# Reading a Helix-and-Strand Surface: A Nanobody Against a Bacteroidota HMA Domain

How does a binder hold a surface that is greasy in one spot, acidic in the next and lined with amides in between? That is the problem posed by this target, an HMA domain-containing protein from Bacteroidota. The binder is a nanobody, which reaches its target mainly through three loops, CDR1 to CDR3. Nobody has measured binding here: the structures and the effects described are all output from a structure prediction model.

Target sequence: MKRLILIMLICITNLAFGQINNKKIETVKIQTSAICDMCEDLIVQQNLAFEKGVRYAEMDLKTGVLTVNYRKDKTSVSHLRSLISSLGYRADSVKADSLAYENLHFCCKKPFEDEK

Starting nanobody: QVQLQESGGGLVQAGGSLRLSCAASGRTFSDYNMGWFRQAPGKEREFVAAIFSISGGTKYVDSVKGRFTISRDNSKNTVYLEMNSLKPEDTAVYYCGAFEPVYRYVEWLNAADYWGQGTQVTVSS

In silico complex, binder last:
Amino acid sequence: MKRLILIMLICITNLAFGQINNKKIETVKIQTSAICDMCEDLIVQQNLAFEKGVRYAEMDLKTGVLTVNYRKDKTSVSHLRSLISSLGYRADSVKADSLAYENLHFCCKKPFEDEK
Amino acid sequence: QVQLQESGGGLVQAGGSLRLSCAASGRTFSDYNMGWFRQAPGKEREFVAAIFSISGGTKYVDSVKGRFTISRDNSKNTVYLEMNSLKPEDTAVYYCGAFEPVYRYVEWLNAADYWGQGTQVTVSS
């Protein structure tokens, strides 16, 4: 009787601990082809600010490096790269969508041959 | 410091139109992203529309796309919301917000640096 109650209490507490420990917030740096403040406005202000799971985003326009703090249970680095690509920008090894690139403001366009 | 004042609200029949204005006073209005938000009775404040200072780009909540238009006139320090084809579900207090073009750690509702006092829009069926 007393040993069975103790075993059941131990199992209950282990199940409770297992339920909580998978949520994570991570920070990632993504190399983009962004080069001007209009690029930051489109990527960060108009898009990442509305992306579920993105808590913080900041663009370094000198380098094109985007820093994103995000919830792993809401989004992923793969999704963030695809989003940036769909806006016309390279995101790490993900190439820019060609149509989106052509529609960018002229200050946001890089010469081809430098996409890598 | 920026002060915001909404105007142009009122009572309108379903299918009607209204134009809201948000006049800003204080510094450098042109540096801020501007947005419209609304709060219906018993609901949380929700995003409606935004206009971005650097690009002039716009964004809308899906329920108002094609019906509402946000615009700004920097010479008058004013942002507008043209609301067409109004529905009873558009009934709310409408708020104007001003945001520095810097995203932090929370969604737009928590990013506004300045809020207006609100203007009531009521759409009768």

On the target, a helix presents acidic D37, E40 and D41, the amides Q45 and Q46, and greasy M38 and F50. Beside it, a strand offers R55, Y56, A57 and E58. In the starting model, the nanobody's CDR2 lies along the helix, with F52 against Q45, Q46 and F50, while CDR3 reaches both helix and strand. This is the first working design.

## The CDR2 loop along the helix

Binder residue G57 sits in CDR2 and only grazes Q46 of the target. Does one extra methyl group, G57A, matter there? Predicted affinity rises, and A57 joins the working design. The new alanine still only grazes Q46, though neighboring S55 now also packs against M38. Perhaps alanine, less flexible than glycine, steadies the loop.

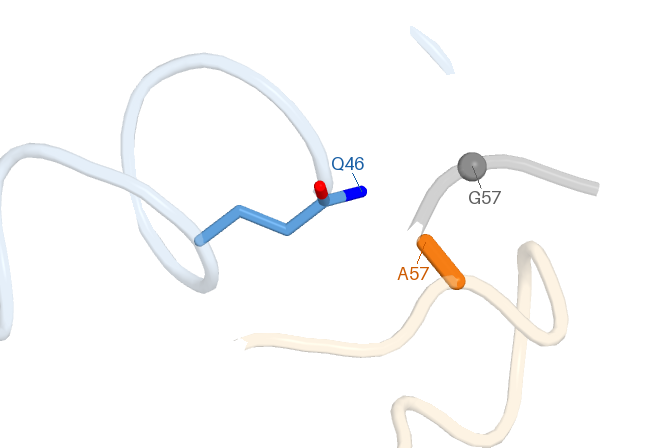
Close-up of G57A beside target residue Q46, with the old side chain gray, the new one orange and the target blue. Here and below, any dashes link polar atoms that lie close in one sampled model; the text counts only contacts that most of the models share.

What if F52 becomes proline while two CDR3 residues change too? The design is F52P + R104Q + E107R. F52 packs on Q45, Q46 and F50; R104 lightly touches Y56, A57 and E58; E107 brushes A49 and R55. Predicted binding is far weaker, and the working design stays put. The model finds no placement it trusts, so there are no new contacts to read. Losing the aromatic ring at 52 probably contributes, but the three mutations can't be separated.

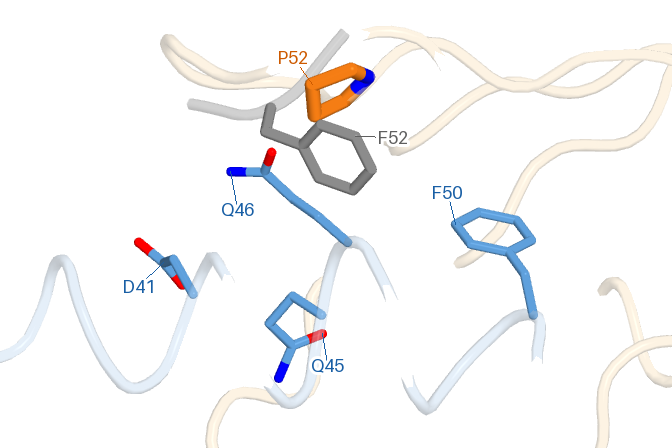
Close-up of F52P near target residues Q45, Q46 and F50.

## CDR2 and CDR3 side by side

I54 of CDR2 packs on D41, and Y105 of CDR3 packs on Y56. Could histidine and isoleucine serve instead, as I54H + Y105I? The pair is expected to hurt, so neither mutation is kept. Without a reliable modelled pose, the contacts can't say which change matters more.

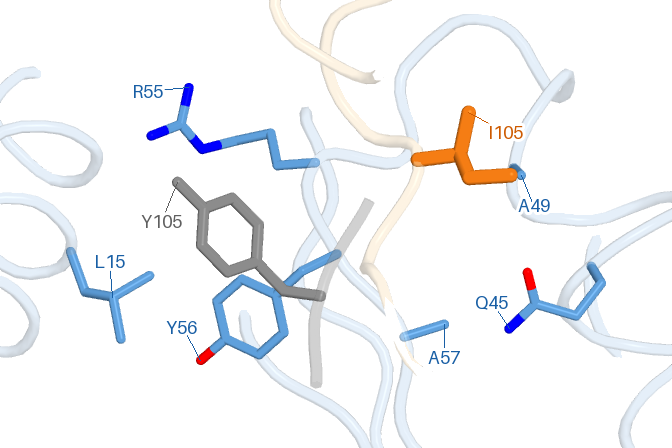
Close-up of Y105I laid onto the earlier design's pose, near target residues A49, R55 and Y56.

Next, consider F52D + W108I. F52 still covers Q45, Q46 and F50, while W108 of CDR3 packs on A49 and F50. Can an acid and a branched aliphatic take over from two aromatics? Predicted affinity falls sharply, and the working design is unchanged. Again no dependable pose emerges. A charged aspartate is likely a poor substitute for a greasy ring beside F50, though W108I may share the blame.

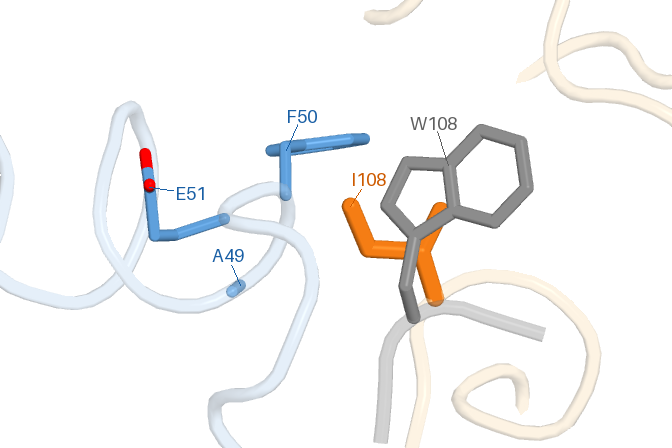
Close-up of W108I laid onto the earlier design's pose, near target residues A49 and F50.

Suppose the ring at 52 stays and gains only a hydroxyl: F52Y, alone. Is tyrosine close enough to phenylalanine for the contacts with Q45, Q46 and F50? The model says no. Predicted binding is much weaker, the interface is no longer placed with confidence, and F52 remains. Since nothing else changes, the loss belongs to this mutation; the added polar group may simply not suit this packed spot.

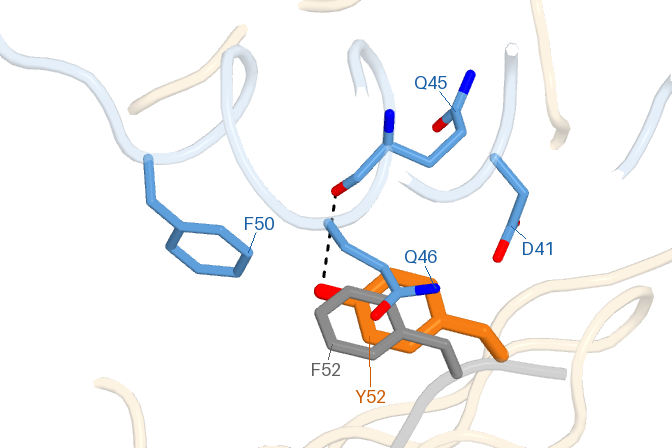
Close-up of F52Y near target residues Q45, Q46 and F50.

Does F52Y fare differently in company? In F52Y + I54V + P101F, the second mutation trims a side chain that packs on D41, and the third replaces a CDR3 proline whose backbone hydrogen-bonds to Q45. This combination is expected to hurt badly, and it is set aside. No trustworthy contacts replace the old ones. F52Y alone already predicts a large loss, so the roles of V54 and F101 stay hidden.

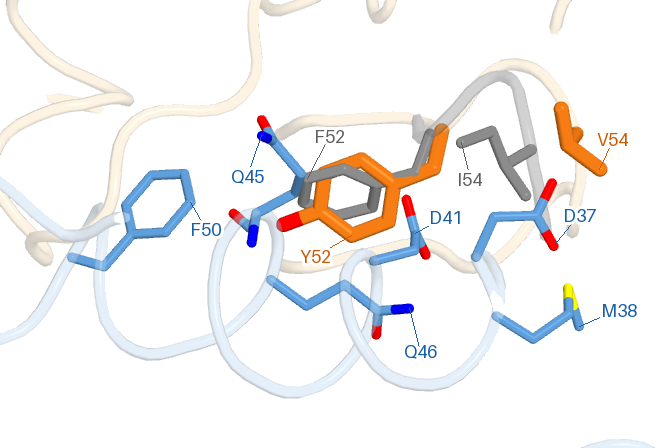
Close-up of F52Y and I54V laid onto the earlier design's pose, near target residues D41, Q46 and F50.

And with different partners, as F52Y + K59V + Y103M? Here K59 of CDR2 packs on F50, and Y103 of CDR3 packs on E58. The predicted loss is large once more, and the working design holds. The model can't settle the complex. Tyrosine at 52 is again a likely contributor, which leaves little to learn about valine at 59 or methionine at 103.

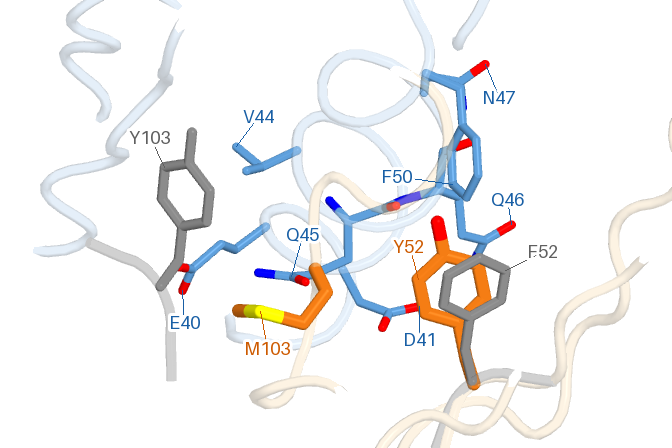
Close-up of Y103M and F52Y laid onto the earlier design's pose, near target residues Q45, Q46 and F50.

## Where the loops meet the acidic helix

I54 packs on D41, and the backbone of P101 hydrogen-bonds to Q45. What does I54Y + P101T do to this corner? Predicted affinity drops steeply, so I54 and P101 stay. The modelled pose is too uncertain to supply new contacts, and the old ones don't explain the size of the loss.

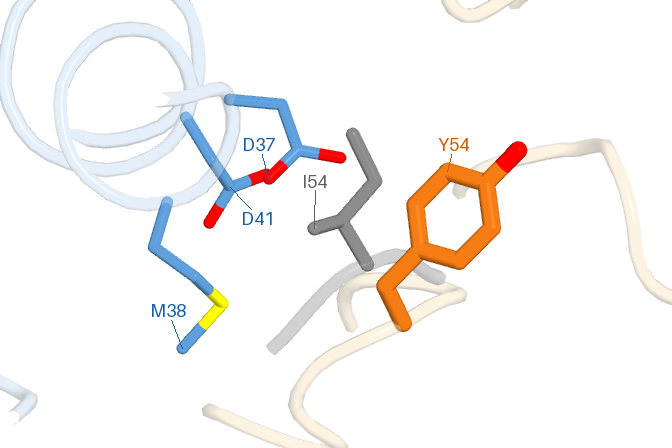
Close-up of I54Y laid onto the earlier design's pose, near target residues D37, M38 and D41.

Now put a long, positive side chain at the same CDR3 position and take a hydroxyl off its neighbor: P101R + Y103F. Before the change, P101 offers Q45 its backbone hydrogen bond, and Y103 packs on E58. Does the exchange pay? Predicted binding is stronger, and both mutations enter the working design. R101 forms a salt bridge with E40 and packs on Q45, while F103 keeps the contact with E58. Opposite charges attracting is a plausible reason, although the pair doesn't isolate the arginine.

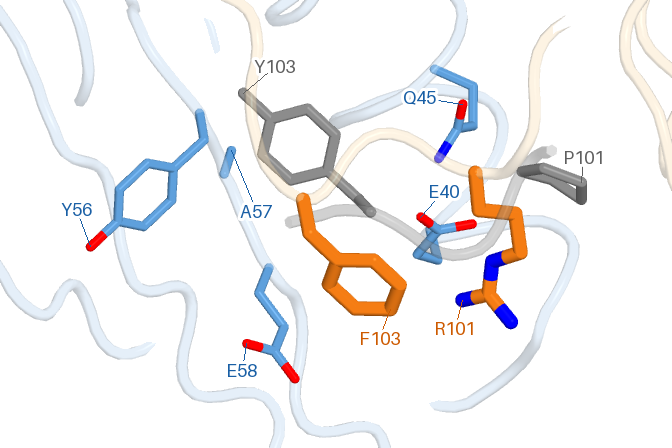
Close-up of Y103F and P101R, with the old binder laid onto the new pose, near target residues E40, Q45 and E58.

## The CDR3 stretch beside the strand

Two adjacent CDR3 residues come next. Y105 packs on A49, and V106 lightly touches R55. What if the large side chain moves one position along, as Y105S + V106Y? Predicted affinity falls, and the working design keeps Y105 and V106. Yet the model shows more contacts: S105 packs on A49 and hydrogen-bonds with the backbones of V54 and R55, while Y106 packs on A49 and F50 and pairs with A49 through its backbone. The contacts don't explain the loss.

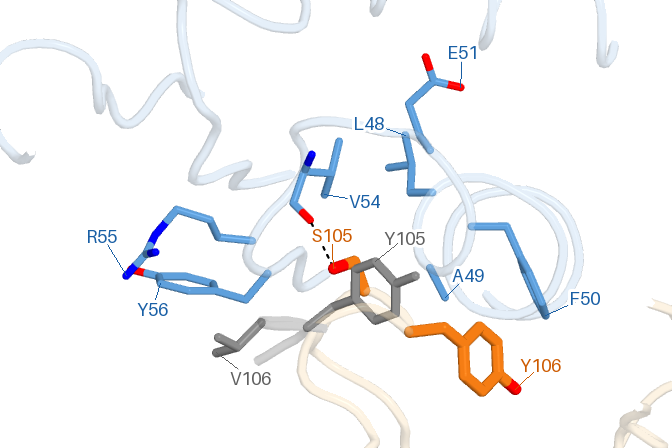
Close-up of Y105S and V106Y near target residues A49, F50, V54 and R55.

## The CDR2 serine and its neighbors

S55 of CDR2 packs on M38 and hydrogen-bonds to D41 and Q46. Could a greasy leucine, S55L, do better next to that methionine? It is expected to hurt severely, and the serine stays. The predicted interface loses its definition. Leucine is bulkier and its side chain can't hydrogen-bond, which may be enough to explain the result of this lone mutation.

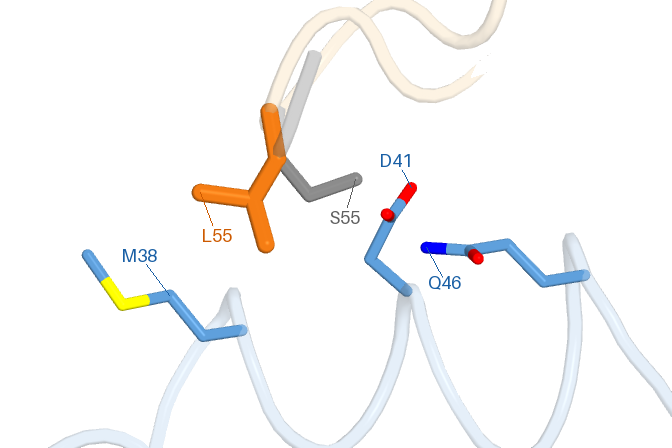
Close-up of S55L near target residues M38, D41 and Q46.

Tyrosine at 54 now returns with a different partner: I54Y + Y105S. In the working design, I54 packs on D37, M38 and D41, and Y105 packs on A49. Does the new pairing work? Predicted binding is weaker, so the older residues remain. Y54 still packs on D37 and M38 but no longer on D41, S105 barely reaches R55, and S55 gives up its hydrogen bond to Q46. Thinner contact fits the weaker prediction, without showing which mutation is responsible.

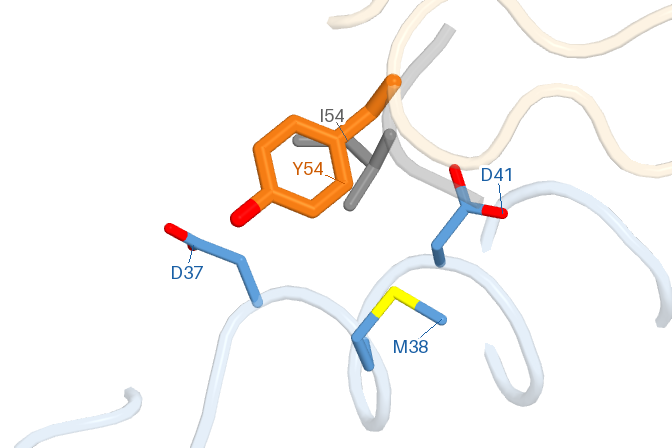
Close-up of I54Y near target residues D37, M38 and D41.

What if the same tyrosine arrives with two other CDR3 changes, I54Y + F99K + V106Y? I54 packs on D37, M38 and D41; F99 has no steady contact with the target; V106 only skims R55. This time predicted affinity rises, and all three mutations are carried forward. Y54 packs on all three of its predecessor's partners, K99 still has no steady contact, and Y106 lightly touches R55 and Y56. Tyrosine's larger surface may help at 54, but the credit can't be divided.

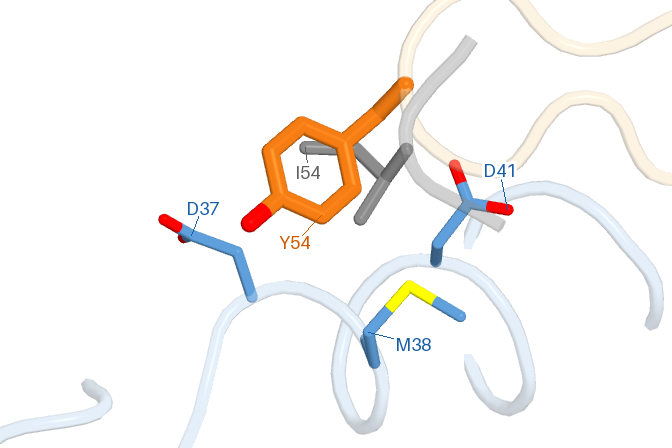
Close-up of I54Y near target residues D37, M38 and D41.

Back at the F50 contact, can a small aliphatic replace the ring? The design is F52V + Y105Q, where F52 packs on Q45, Q46 and F50, and Y105 on V44 and Q45. Predicted binding is far weaker, and the working design doesn't move. The model offers no firm pose. Valine is smaller and lacks an aromatic ring, a likely handicap here, though Y105Q may add to it.

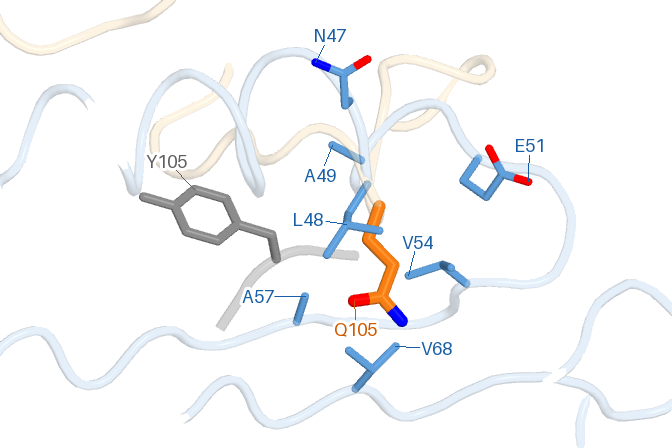
Close-up of Y105Q laid onto the earlier design's pose, near target residues A49, V54 and A57.

S55 still touches M38 and hydrogen-bonds to D41 and Q46. Would an acid of modest size, S55D, keep those bonds? Predicted affinity falls sharply, and S55 is retained. D55 holds on to Q46 but places a negative charge close to D41, also negative. Elsewhere R104 gains packing on E58, while N33 loses its hydrogen bond to Q45 and F52 its packing there. Repulsion between like charges is the simplest inference.

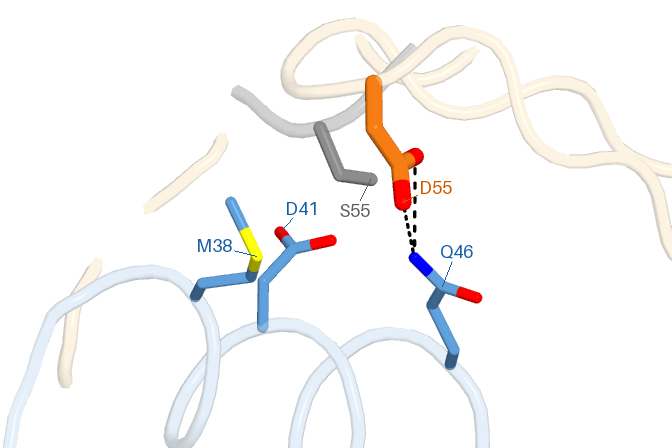
Close-up of S55D near target residues M38, D41 and Q46.

## Ring size and charge around the loops

Y54 now packs on D37, M38 and D41, and R104 packs on Y56. Is a still larger ring welcome, in Y54W + R104I? The pair is expected to hurt badly, so Y54 and R104 stay. No reliable arrangement appears. Tryptophan's bulk or the loss of arginine's charge could be at fault; the pair can't say which.

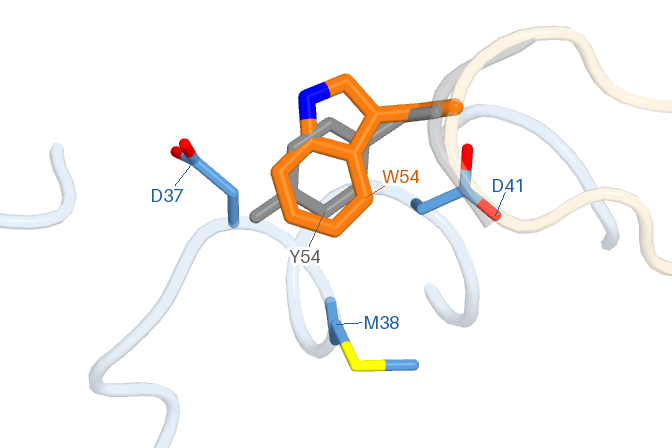
Close-up of Y54W near target residues D37, M38 and D41.

Finally, take E100K + Y105S. E100 of CDR3 has no steady target contact, and Y105 packs on V44 and Q45. Serine at 105 has appeared before, but does this setting change its effect? Predicted binding is stronger, and both mutations join the working design. K100 still makes no steady contact. S105 hydrogen-bonds to Q45 and pairs with A57 through its backbone; F103 gains packing on M59, while N33 loses its bond to Q45. Swapping a negative charge for a positive one may suit an acidic target, but the two effects remain entangled.

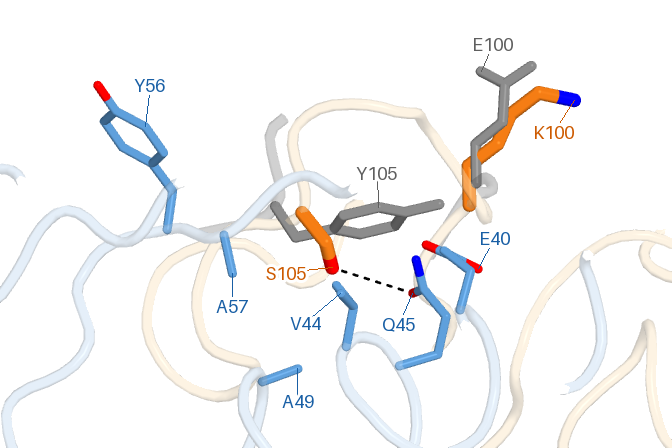
Close-up of Y105S and E100K near target residues E40, Q45 and A57.

## The assembled interface

This last working design is the best overall, with predicted affinity far above the starting nanobody's. It carries I54Y, G57A, F99K, E100K, P101R, Y103F, Y105S and V106Y.

Final nanobody: QVQLQESGGGLVQAGGSLRLSCAASGRTFSDYNMGWFRQAPGKEREFVAAIFSYSGATKYVDSVKGRFTISRDNSKNTVYLEMNSLKPEDTAVYYCGAKKRVFRSYEWLNAADYWGQGTQVTVSS

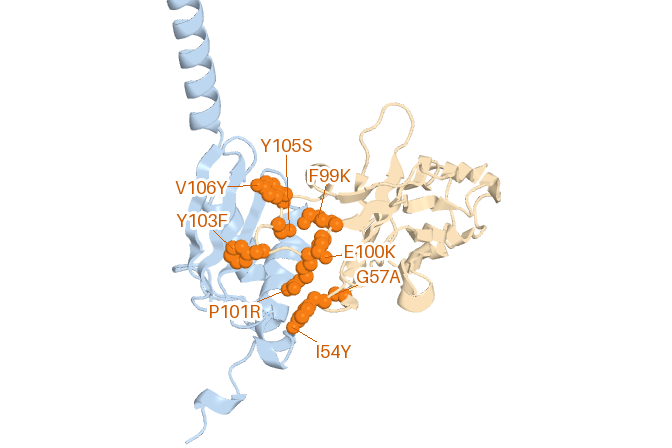
The whole final complex, target pale blue and binder pale orange, with the side chains that differ from the start as orange spheres.

## What this target wants from a binder

The predictions favor a plain phenylalanine at binder position 52, against Q45, Q46 and F50. Tyrosine fails there even alone; proline, aspartate and valine fail only in combinations, so their case is less certain. Nearby, K59 packs on F50 and hydrogen-bonds to the backbone of Q46; its one replacement came with F52Y, so its importance is untested.

Position 55 favors a small, neutral hydrogen-bonder. Serine reaches D41 and Q46, while leucine and aspartate, each tried alone, are predicted to be much worse. At 57, alanine is favored over glycine.

The acidic helix appears to welcome positive charge. In the final model, R101 forms salt bridges with D37, E40 and D41, and R104 forms one with E58. Still, R101 arrived alongside Y103F, and R104 was replaced only in combinations. F103 packs on E58 and M59.

Some positions depend on their surroundings. Tyrosine at 54 appears in both weaker and stronger designs, as do serine at 105 and tyrosine at 106. The last two are predicted to hurt when introduced together early on, yet they sit side by side in the final design. A mutation that fails once may deserve another look after its neighbors change.

For a new binder, then, the predictions favor keeping an unadorned aromatic ring over F50, a small polar residue beside D41 and positive charge near the helix's acids. They advise against negative charge next to D41 and against bulk at position 55.